# Designing a Nanobody Against a Transcriptional Repressor from Synergistota

Target, a transcriptional repressor from Synergistota (possibly one domain of it): MTEVRYNTNQRKLILAVIERNSDRHITADDVHLALIHEGHPVGKATIYRHFERLEKEGFLIKYSSVDGASACYQYAEPSGKESLHYHMKCERCGKLFHLDCSFLDQISAHFSEHHKFDLNRFKTVFYGICSECRKKDIDEK

Starting nanobody, numbered sequentially along the chain: QVQLVESGGGLVQAEGSLRLSCLVSGDISSIYYMGWYRQAPGKQREFVARINSDGTTNYADSVRGRFTISKDNSKKTLYLQMGSLQPEDTAVYYCRLLSSSSYWGQGTQVTVSS

Here is the predicted structure of the unmutated complex.
Amino acid sequence: MTEVRYNTNQRKLILAVIERNSDRHITADDVHLALIHEGHPVGKATIYRHFERLEKEGFLIKYSSVDGASACYQYAEPSGKESLHYHMKCERCGKLFHLDCSFLDQISAHFSEHHKFDLNRFKTVFYGICSECRKKDIDEK
Amino acid sequence: QVQLVESGGGLVQAEGSLRLSCLVSGDISSIYYMGWYRQAPGKQREFVARINSDGTTNYADSVRGRFTISKDNSKKTLYLQMGSLQPEDTAVYYCRLLSSSSYWGQGTQVTVSS
Repeated sequence: MTEVRYNTNQRKLILAVIERNSDRHITADDVHLALIHEGHPVGKATIYRHFERLEKEGFLIKYSSVDGASACYQYAEPSGKESLHYHMKCERCGKLFHLDCSFLDQISAHFSEHHKFDLNRFKTVFYGICSECRKKDIDEK
Repeated sequence: QVQLVESGGGLVQAEGSLRLSCLVSGDISSIYYMGWYRQAPGKQREFVARINSDGTTNYADSVRGRFTISKDNSKKTLYLQMGSLQPEDTAVYYCRLLSSSSYWGQGTQVTVSS
């Protein structure tokens, strides 16, 4: 099916939001709220379909969802220079953090070289307790 | 260790054709996509074509209809068939493999004369 020209305006609106948020991961909910605030609402189901298409077209890099939550997407730079991230999730408050760390950039090579295991960064999440939740534990003792 | 080696570049006249190859060496299994990028003198590197893990392909608008990306898993080789070449296609072409790390080849020069 070749209906691209009828969806071109929605695609442009969605891409514009993604591109100006290229410094962070973005979800369909984030885009939905942004477009509402800009006066150009697009339904969530439509945004999900555009995200899937944009990812297959190479405009987005998909990171798998955690615990059934929505997947996160990262803008794929035309130059290919984007920094890949790891996710951390707090087991206490559920907050998701994005890590860009030079030590963690080496972890994939380490697993391949020393453990004969091809790590999948796009599905890897580090679970733990965030500093805010740790601070609450200390204060409540 | 993973290495990417491009070959097949060279000098060709306008409207000519070239086929680039990218040989992947080393053990790698969790590939997000493979693709081609290019960098012309004085310009930023730009996307040319990619092939996703499910076999779907995507092209930059400037090359759509003229270039074809493909892969041969048994030979561990990525290809870029370039047709109807124009002087504006002159660049160093880079192979990229995106997995948990981003791997790049050293590049191969393509020069299209008028």

The structures and the effects on binding described here all come from computation; they are reasonable guesses, and none has been measured.

## 1. Trial 1: Asn58→Ile

The substitution Asn58→Ile, in CDR2 of the nanobody, is predicted to destabilize the complex, so the starting design remains the working design. Asn58 rests against Glu57, at the end of a target helix. Ile58 touches the target's Phe59 instead, and the whole pose shifts. Ser29 loses its hydrogen bonds to Asp118 and Arg45 loses its bond to the backbone of Ser79, while Arg50 gains one to the backbone of Ala76 and Ser100 gains contact with Asn120. A plausible reason is size: the branched isoleucine may not fit here without moving the binder.

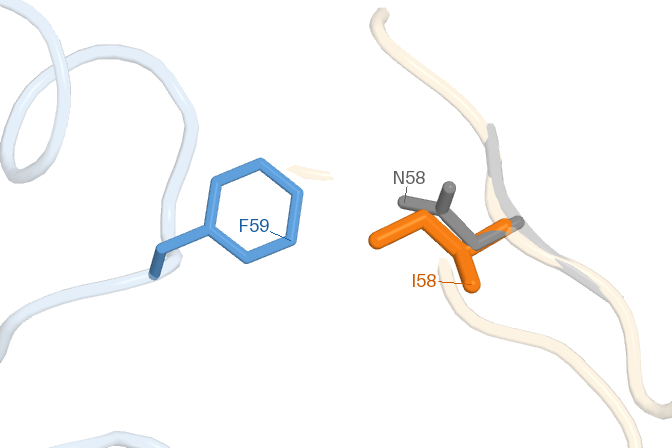
Asn58→Ile with the target's Phe59 (blue); the old side chain is gray and the new one orange, with the old binder laid onto the new pose. Only one of the repeated predictions is pictured each time, with dashes for its possible hydrogen bonds; a bond that most other predictions lack is treated as absent in the text.

## 2. Trial 2: Ser99→Gly

In CDR3, the substitution Ser99→Gly is strongly disfavored by the calculation, and the working design is unchanged. Ser99 makes only slight contact with the target's Leu84 and Phe122, both in loops. With Gly99 the model can no longer place the binder with confidence, so there are no new contacts to compare. So small a contact does not explain so large a predicted loss. Glycine does make a backbone more flexible, and a looser CDR3 may be part of the answer.

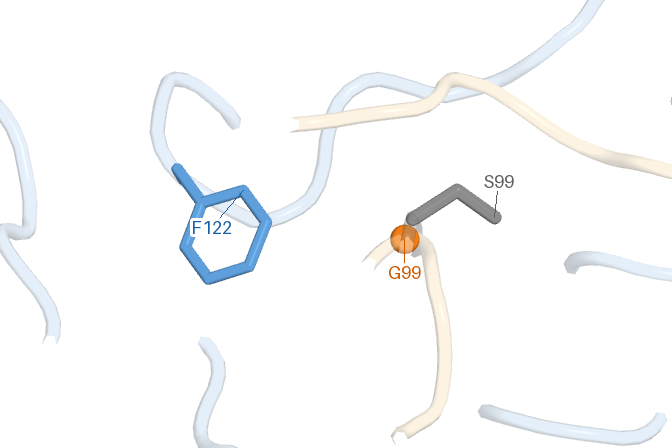
Ser99→Gly, shown with Phe122 of the target.

## 3. Trial 3: Ser101→Leu

The substitution Ser101→Leu, two residues further along CDR3, is expected to be a weaker binder than the working design, which stays as it was. Ser101 lies at the margin of the interface, with light contact to the target's Leu84 and Ser108. Leu101 reaches further and rests against Asp105 of the target. The added contact brings no predicted benefit, perhaps because a greasy side chain has little to offer a charged, water-loving aspartate.

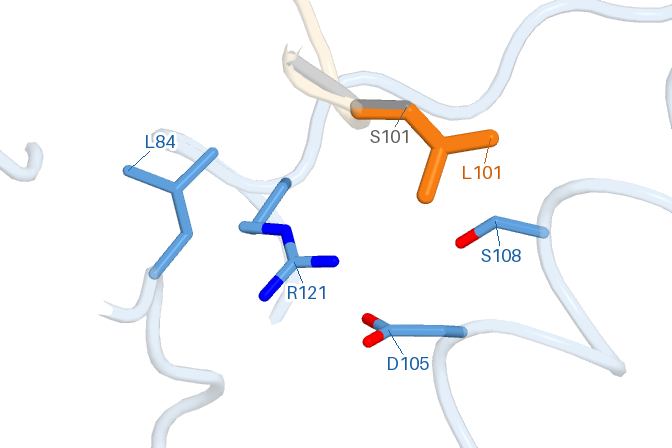
Ser101→Leu, with Leu84, Asp105, Ser108 and Arg121 of the target.

## 4. Trial 4: Asn58→Ala

Returning to CDR2, the substitution Asn58→Ala is predicted to stabilize the complex, and it is carried forward: the working design now has Ala58. Asn58 touches the target's Glu57 without hydrogen bonding to it, and Ala58 keeps that contact with a smaller side chain. One reading is that the asparagine has a polar group that finds no partner here, so little is lost when it goes. Because Ile58 is also nonpolar yet fares worse, small size seems to matter as well.

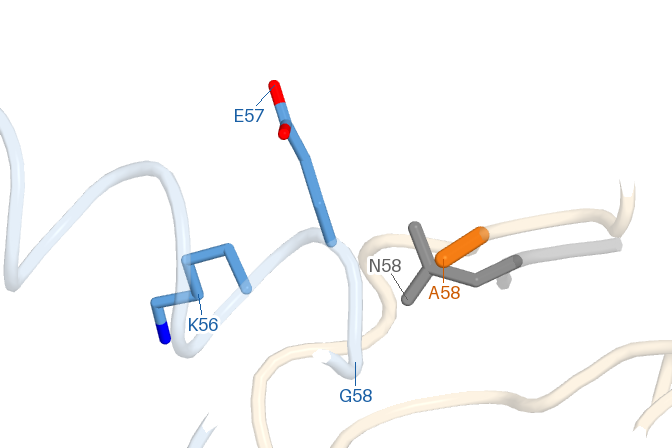
Asn58→Ala beside Lys56, Glu57 and Gly58 of the target.

## 5. Trial 5: Ser100→Trp

The substitution Ser100→Trp, in CDR3, is expected to be a far weaker binder, and the working design keeps its serine. The side chain of Ser100 hydrogen-bonds to the backbone of Leu119 and Arg121, in a target loop, and its own backbone bonds to Arg121 as well. Trp100 keeps only the backbone bond, though it gains broad contact with Asp118, Leu119, Asn120 and Phe122. Elsewhere, Asn52 gains contact with Glu57 and Ser101 a hydrogen bond to Arg121, but Arg45 loses its bond to Ser79 and Arg50 its salt bridge and hydrogen bond to Glu55. More surface contact evidently does not repay these losses in the prediction, possibly because so large a side chain disturbs its surroundings.

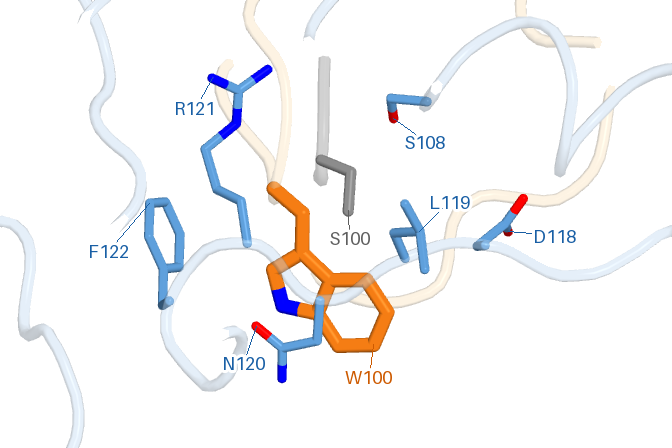
Ser100→Trp, with the target's Ser108 and the loop residues Asp118, Leu119, Asn120, Arg121 and Phe122.

## 6. Trial 6: Ser100→Leu

At the same position, the substitution Ser100→Leu is strongly disfavored by the calculation; Ser100 stays in the working design. The serine's side chain bonds to the backbone of the target's Leu119 and Arg121. Leu100 cannot form hydrogen bonds through its side chain, and the model finds no placement it trusts. The likely problem is a bulky, nonpolar group where a small, polar one had been bonding to exposed backbone.

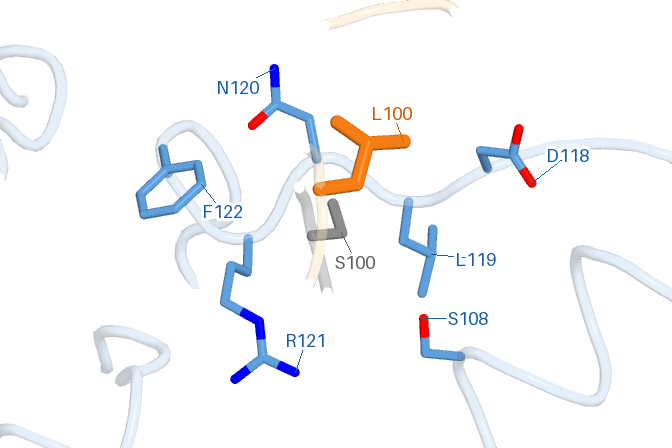
Ser100→Leu, with Ser108, Asp118, Leu119, Asn120, Arg121 and Phe122 of the target.

## 7. Trial 7: Asp54→Arg

The substitution Asp54→Arg, in CDR2, is predicted to leave binding about where it was, and it is not carried forward. Asp54 forms a salt bridge with Lys56 in the target's helix. Arg54, which has the same positive charge as that lysine, settles on no lasting contact. Arg50 also loses its bonds to Glu55, and Leu98 its contact with Phe122. Against this, Tyr33 gains contact with Gly58, Phe47 with Phe59 and Thr56 with Lys56. These gains may offset the lost charge pairs, which would explain a result so near neutral.

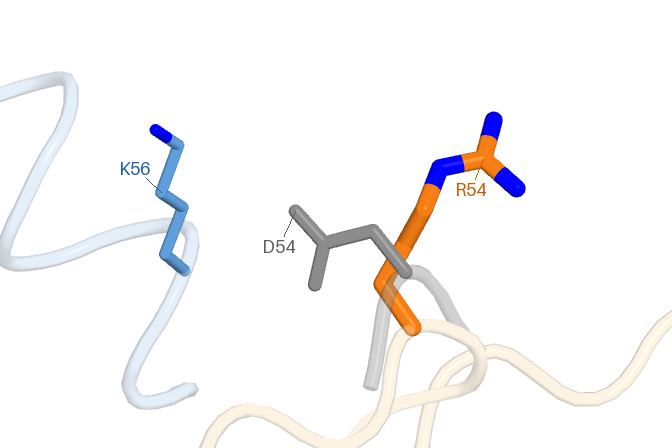
Asp54→Arg facing Lys56 of the target.

## 8. Trial 8: Asn52→Tyr

Also in CDR2, the substitution Asn52→Tyr is expected to be a weaker binder, so Asn52 is retained. The asparagine's side chain hydrogen-bonds to the backbone of the target's Lys56. Tyr52 makes a similar bond one residue earlier, to the backbone of Glu55. Its neighbor Arg50 gives up its salt bridge and hydrogen bond to Glu55 and bonds to the backbone of Gly58 instead. Tyrosine is much larger than asparagine, and it probably crowds this part of CDR2 enough to rearrange the contacts around it.

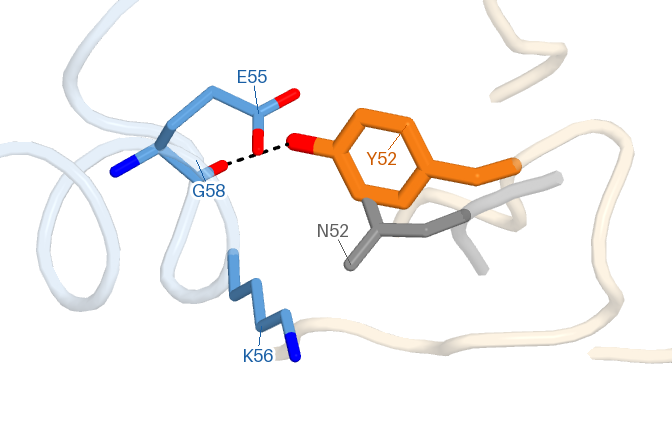
Asn52→Tyr, with Glu55, Lys56 and Gly58 of the target.

## 9. Trial 9: Tyr32→Ile

In CDR1, the substitution Tyr32→Ile is predicted to destabilize the complex severely, and the working design keeps its tyrosine. Tyr32 does several jobs at once: it hydrogen-bonds to the side chain of the target's Glu55 and to the backbone of Lys62, and it lies against Glu55, Ile61, Lys62 and Phe122. With Ile32 the model settles on no reliable pose. Isoleucine is greasy enough to sit beside Ile61 and Phe122, but it has neither an aromatic ring nor a hydroxyl group, so both hydrogen bonds become impossible.

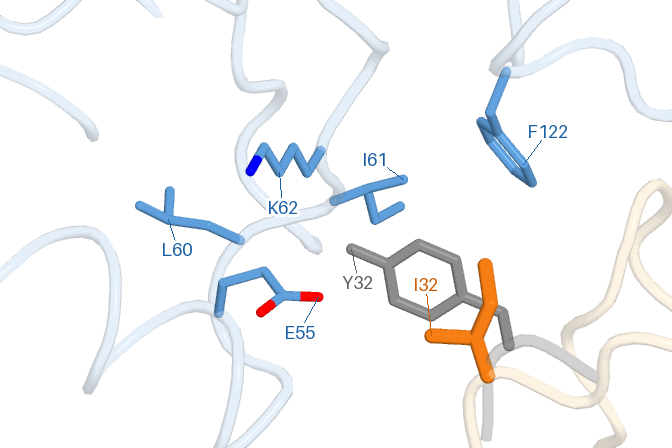
Tyr32→Ile, with Glu55, Leu60, Ile61, Lys62 and Phe122 of the target.

## 10. Trial 10: Ser100→Ala

The substitution Ser100→Ala, back in CDR3, is disfavored by the calculation, though less heavily than tryptophan or leucine at this position. Ser100 remains. Ala100 preserves the backbone hydrogen bond to the target's Arg121, while the side-chain bonds to the backbone of Leu119 and Arg121 disappear. Alanine is close to serine in size but lacks the hydroxyl, so this trial comes nearest to isolating what that group contributes: a real but moderate share of the predicted binding.

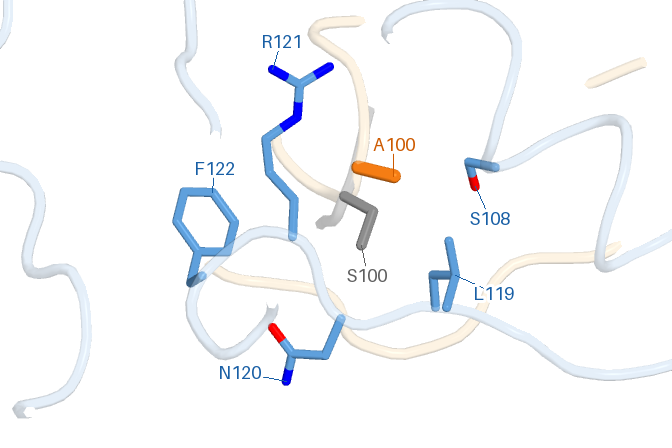
Ser100→Ala, with Ser108, Leu119, Asn120, Arg121 and Phe122 of the target.

## 11. Trial 11: Ser100→Asn

The substitution Ser100→Asn is expected to be a much weaker binder, and the working design does not change. Asparagine, like serine, can form hydrogen bonds, so it might have kept the links to the backbone of the target's Leu119 and Arg121. Instead, the model cannot settle the complex with any confidence. Polarity alone is therefore not enough here. Asparagine is larger than serine, and the site may have little room to spare.

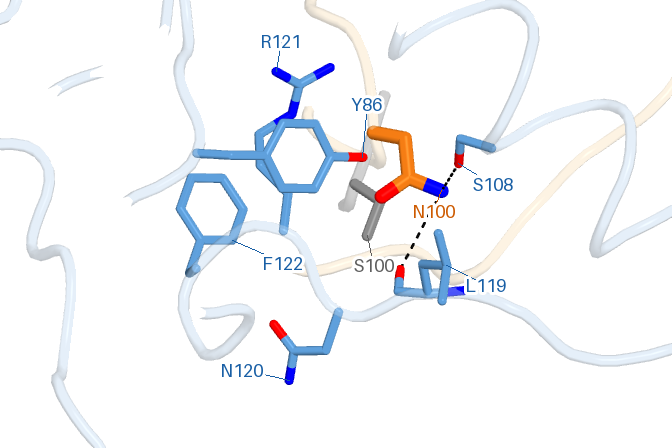
Ser100→Asn, with Tyr86, Ser108, Leu119, Asn120, Arg121 and Phe122 of the target.

## 12. Trial 12: Ser100→Tyr

For the substitution Ser100→Tyr, the calculation again predicts a large loss of stability, and serine stays. Tyrosine has a hydroxyl, as serine does, but carries it on a bulky aromatic ring. The bonds that Ser100 makes to Leu119 and Arg121 of the target have no dependable counterpart, because the predicted pose is itself uncertain. The likeliest obstacle is size, in keeping with the other large side chains tried here.

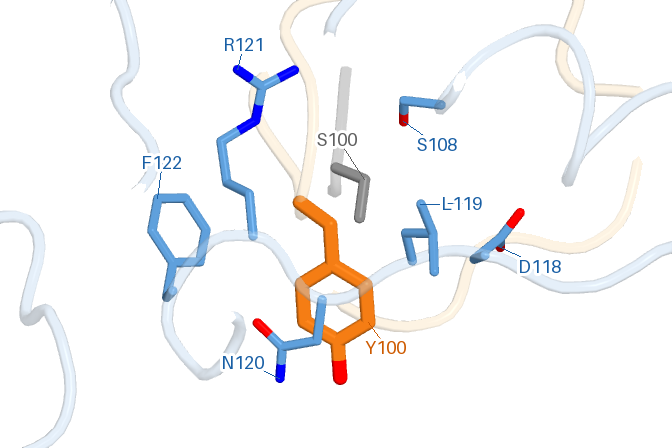
Ser100→Tyr, with Ser108, Asp118, Leu119, Asn120, Arg121 and Phe122 of the target.

## 13. Trial 13: Ser29→His

The substitution Ser29→His, in CDR1, is strongly disfavored by the calculation, leaving Ser29 in place. In the working design, Ser29 only grazes Asp118, in a target loop. Histidine can hydrogen-bond and can carry a positive charge, so it might seem a good partner for an aspartate, yet the model gives no trustworthy pose. The contacts do not account for so large a predicted effect; the greater bulk of histidine is one possible cause.

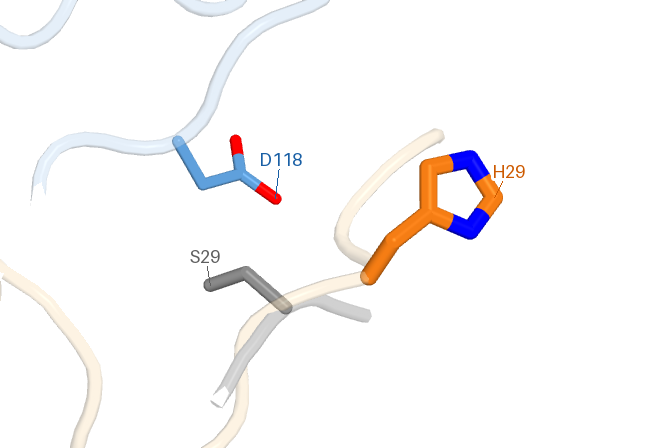
Ser29→His near Asp118 of the target.

## 14. Trial 14: Tyr32→Val

The substitution Tyr32→Val, also in CDR1, is expected to be a far weaker binder, and Tyr32 stays in the working design. As with isoleucine, the hydrogen bonds to the target's Glu55 and to the backbone of Lys62 cannot form, and no pose is predicted with confidence. Valine is smaller still, so it can also cover less of Ile61 and Phe122. Neither aliphatic side chain appears able to stand in for the tyrosine.

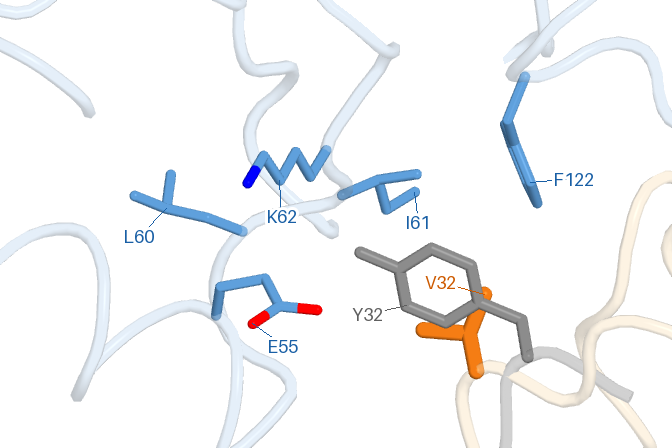
Tyr32→Val, with Glu55, Leu60, Ile61, Lys62 and Phe122 of the target.

## 15. Trial 15: Thr56→Ile

In CDR2, the substitution Thr56→Ile is predicted to stabilize the complex, and it joins Ala58 in the working design. Thr56 has only a marginal contact with the target's Lys56, whereas Ile56 rests firmly against it, probably along the nonpolar part of the lysine's long chain. Tyr33 gains contact with Gly58, Phe47 with Phe59, and Arg50 a hydrogen bond to the backbone of Glu57. In exchange, Arg50 loses its bonds to Glu55, and Asp54 its salt bridge with Lys56. The prediction improves despite the loss of two charge pairs, so neither seems indispensable.

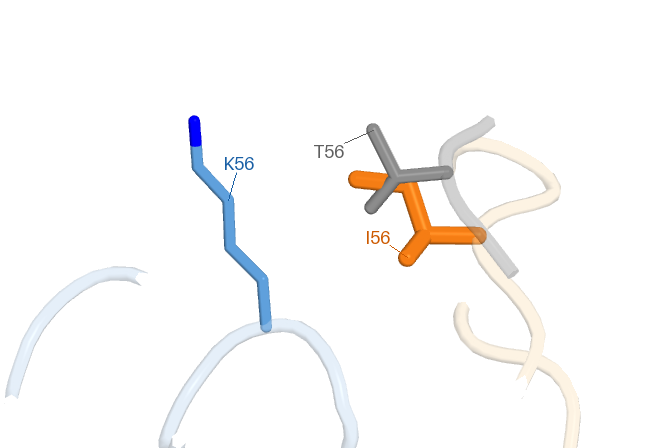
Thr56→Ile against Lys56 of the target.

## 16. Trial 16: Ala58→Ile

The substitution Ala58→Ile is disfavored by the calculation, so the working design keeps Ala58. Both side chains touch the target's Glu57 and Phe59, but with Ile58 the neighboring Phe47 loses its contact with Phe59, and Arg50 its contact with Glu57. The larger side chain probably pushes into space that those neighbors use.

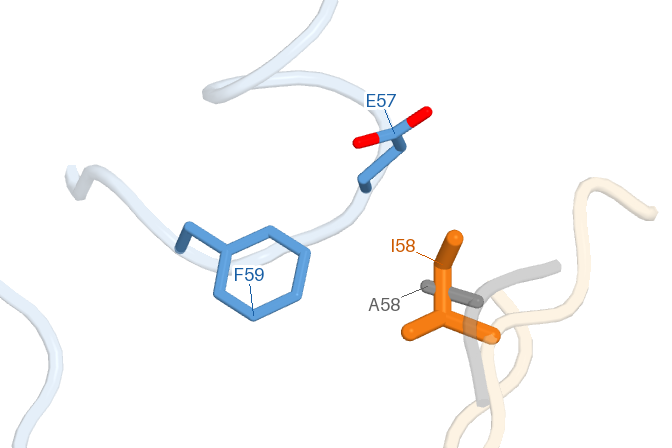
Ala58→Ile, with Glu57 and Phe59 of the target.

## The best design

The best design overall carries Asn58→Ala/Thr56→Ile, and it is expected to be a far stronger binder than the starting nanobody, with moderate confidence in its predicted interface.

Final nanobody: QVQLVESGGGLVQAEGSLRLSCLVSGDISSIYYMGWYRQAPGKQREFVARINSDGITAYADSVRGRFTISKDNSKKTLYLQMGSLQPEDTAVYYCRLLSSSSYWGQGTQVTVSS

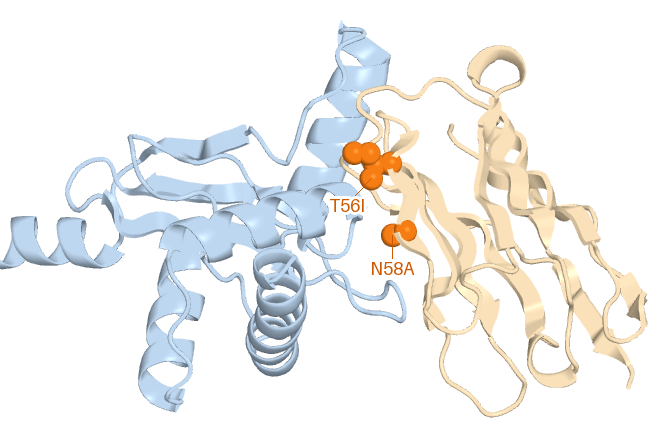
The whole final complex, with the target in pale blue, the binder in pale orange, and the side chains that differ from the start as orange spheres.

## What this target wants from a binder

The predictions favor a tyrosine at binder position 32, where one side chain both hydrogen-bonds to the target's Glu55 and Lys62 and covers Ile61 and Phe122; isoleucine and valine both fail there. At position 100 they favor serine, small and polar, beside the backbone of Leu119 and Arg121. Removing its hydroxyl costs something, and every larger side chain tried costs much more, whether polar or not.

Along the target's helix end, from Glu55 to Phe59, CDR2 does best with a small residue at 58 and a nonpolar one at 56, lying against Lys56. Isoleucine helps at 56 but hurts at 58, so the value of greasy bulk depends on the exact position. Asparagine suits position 52 better than tyrosine does. A salt bridge from position 54 to Lys56 appears dispensable.

Positions 29, 99 and 101 call for caution. Each touches the target only lightly, yet the single replacement tried at each is predicted to weaken binding, for reasons the contacts leave partly open. Arg96, which pairs with the target's Glu82 and bonds to the backbone of Gly80, looks valuable in the final model but was never varied. Overall, the predictions favor keeping the tyrosine and serine anchors, trimming where space is tight, and adding nonpolar surface only where it leaves neighboring contacts intact.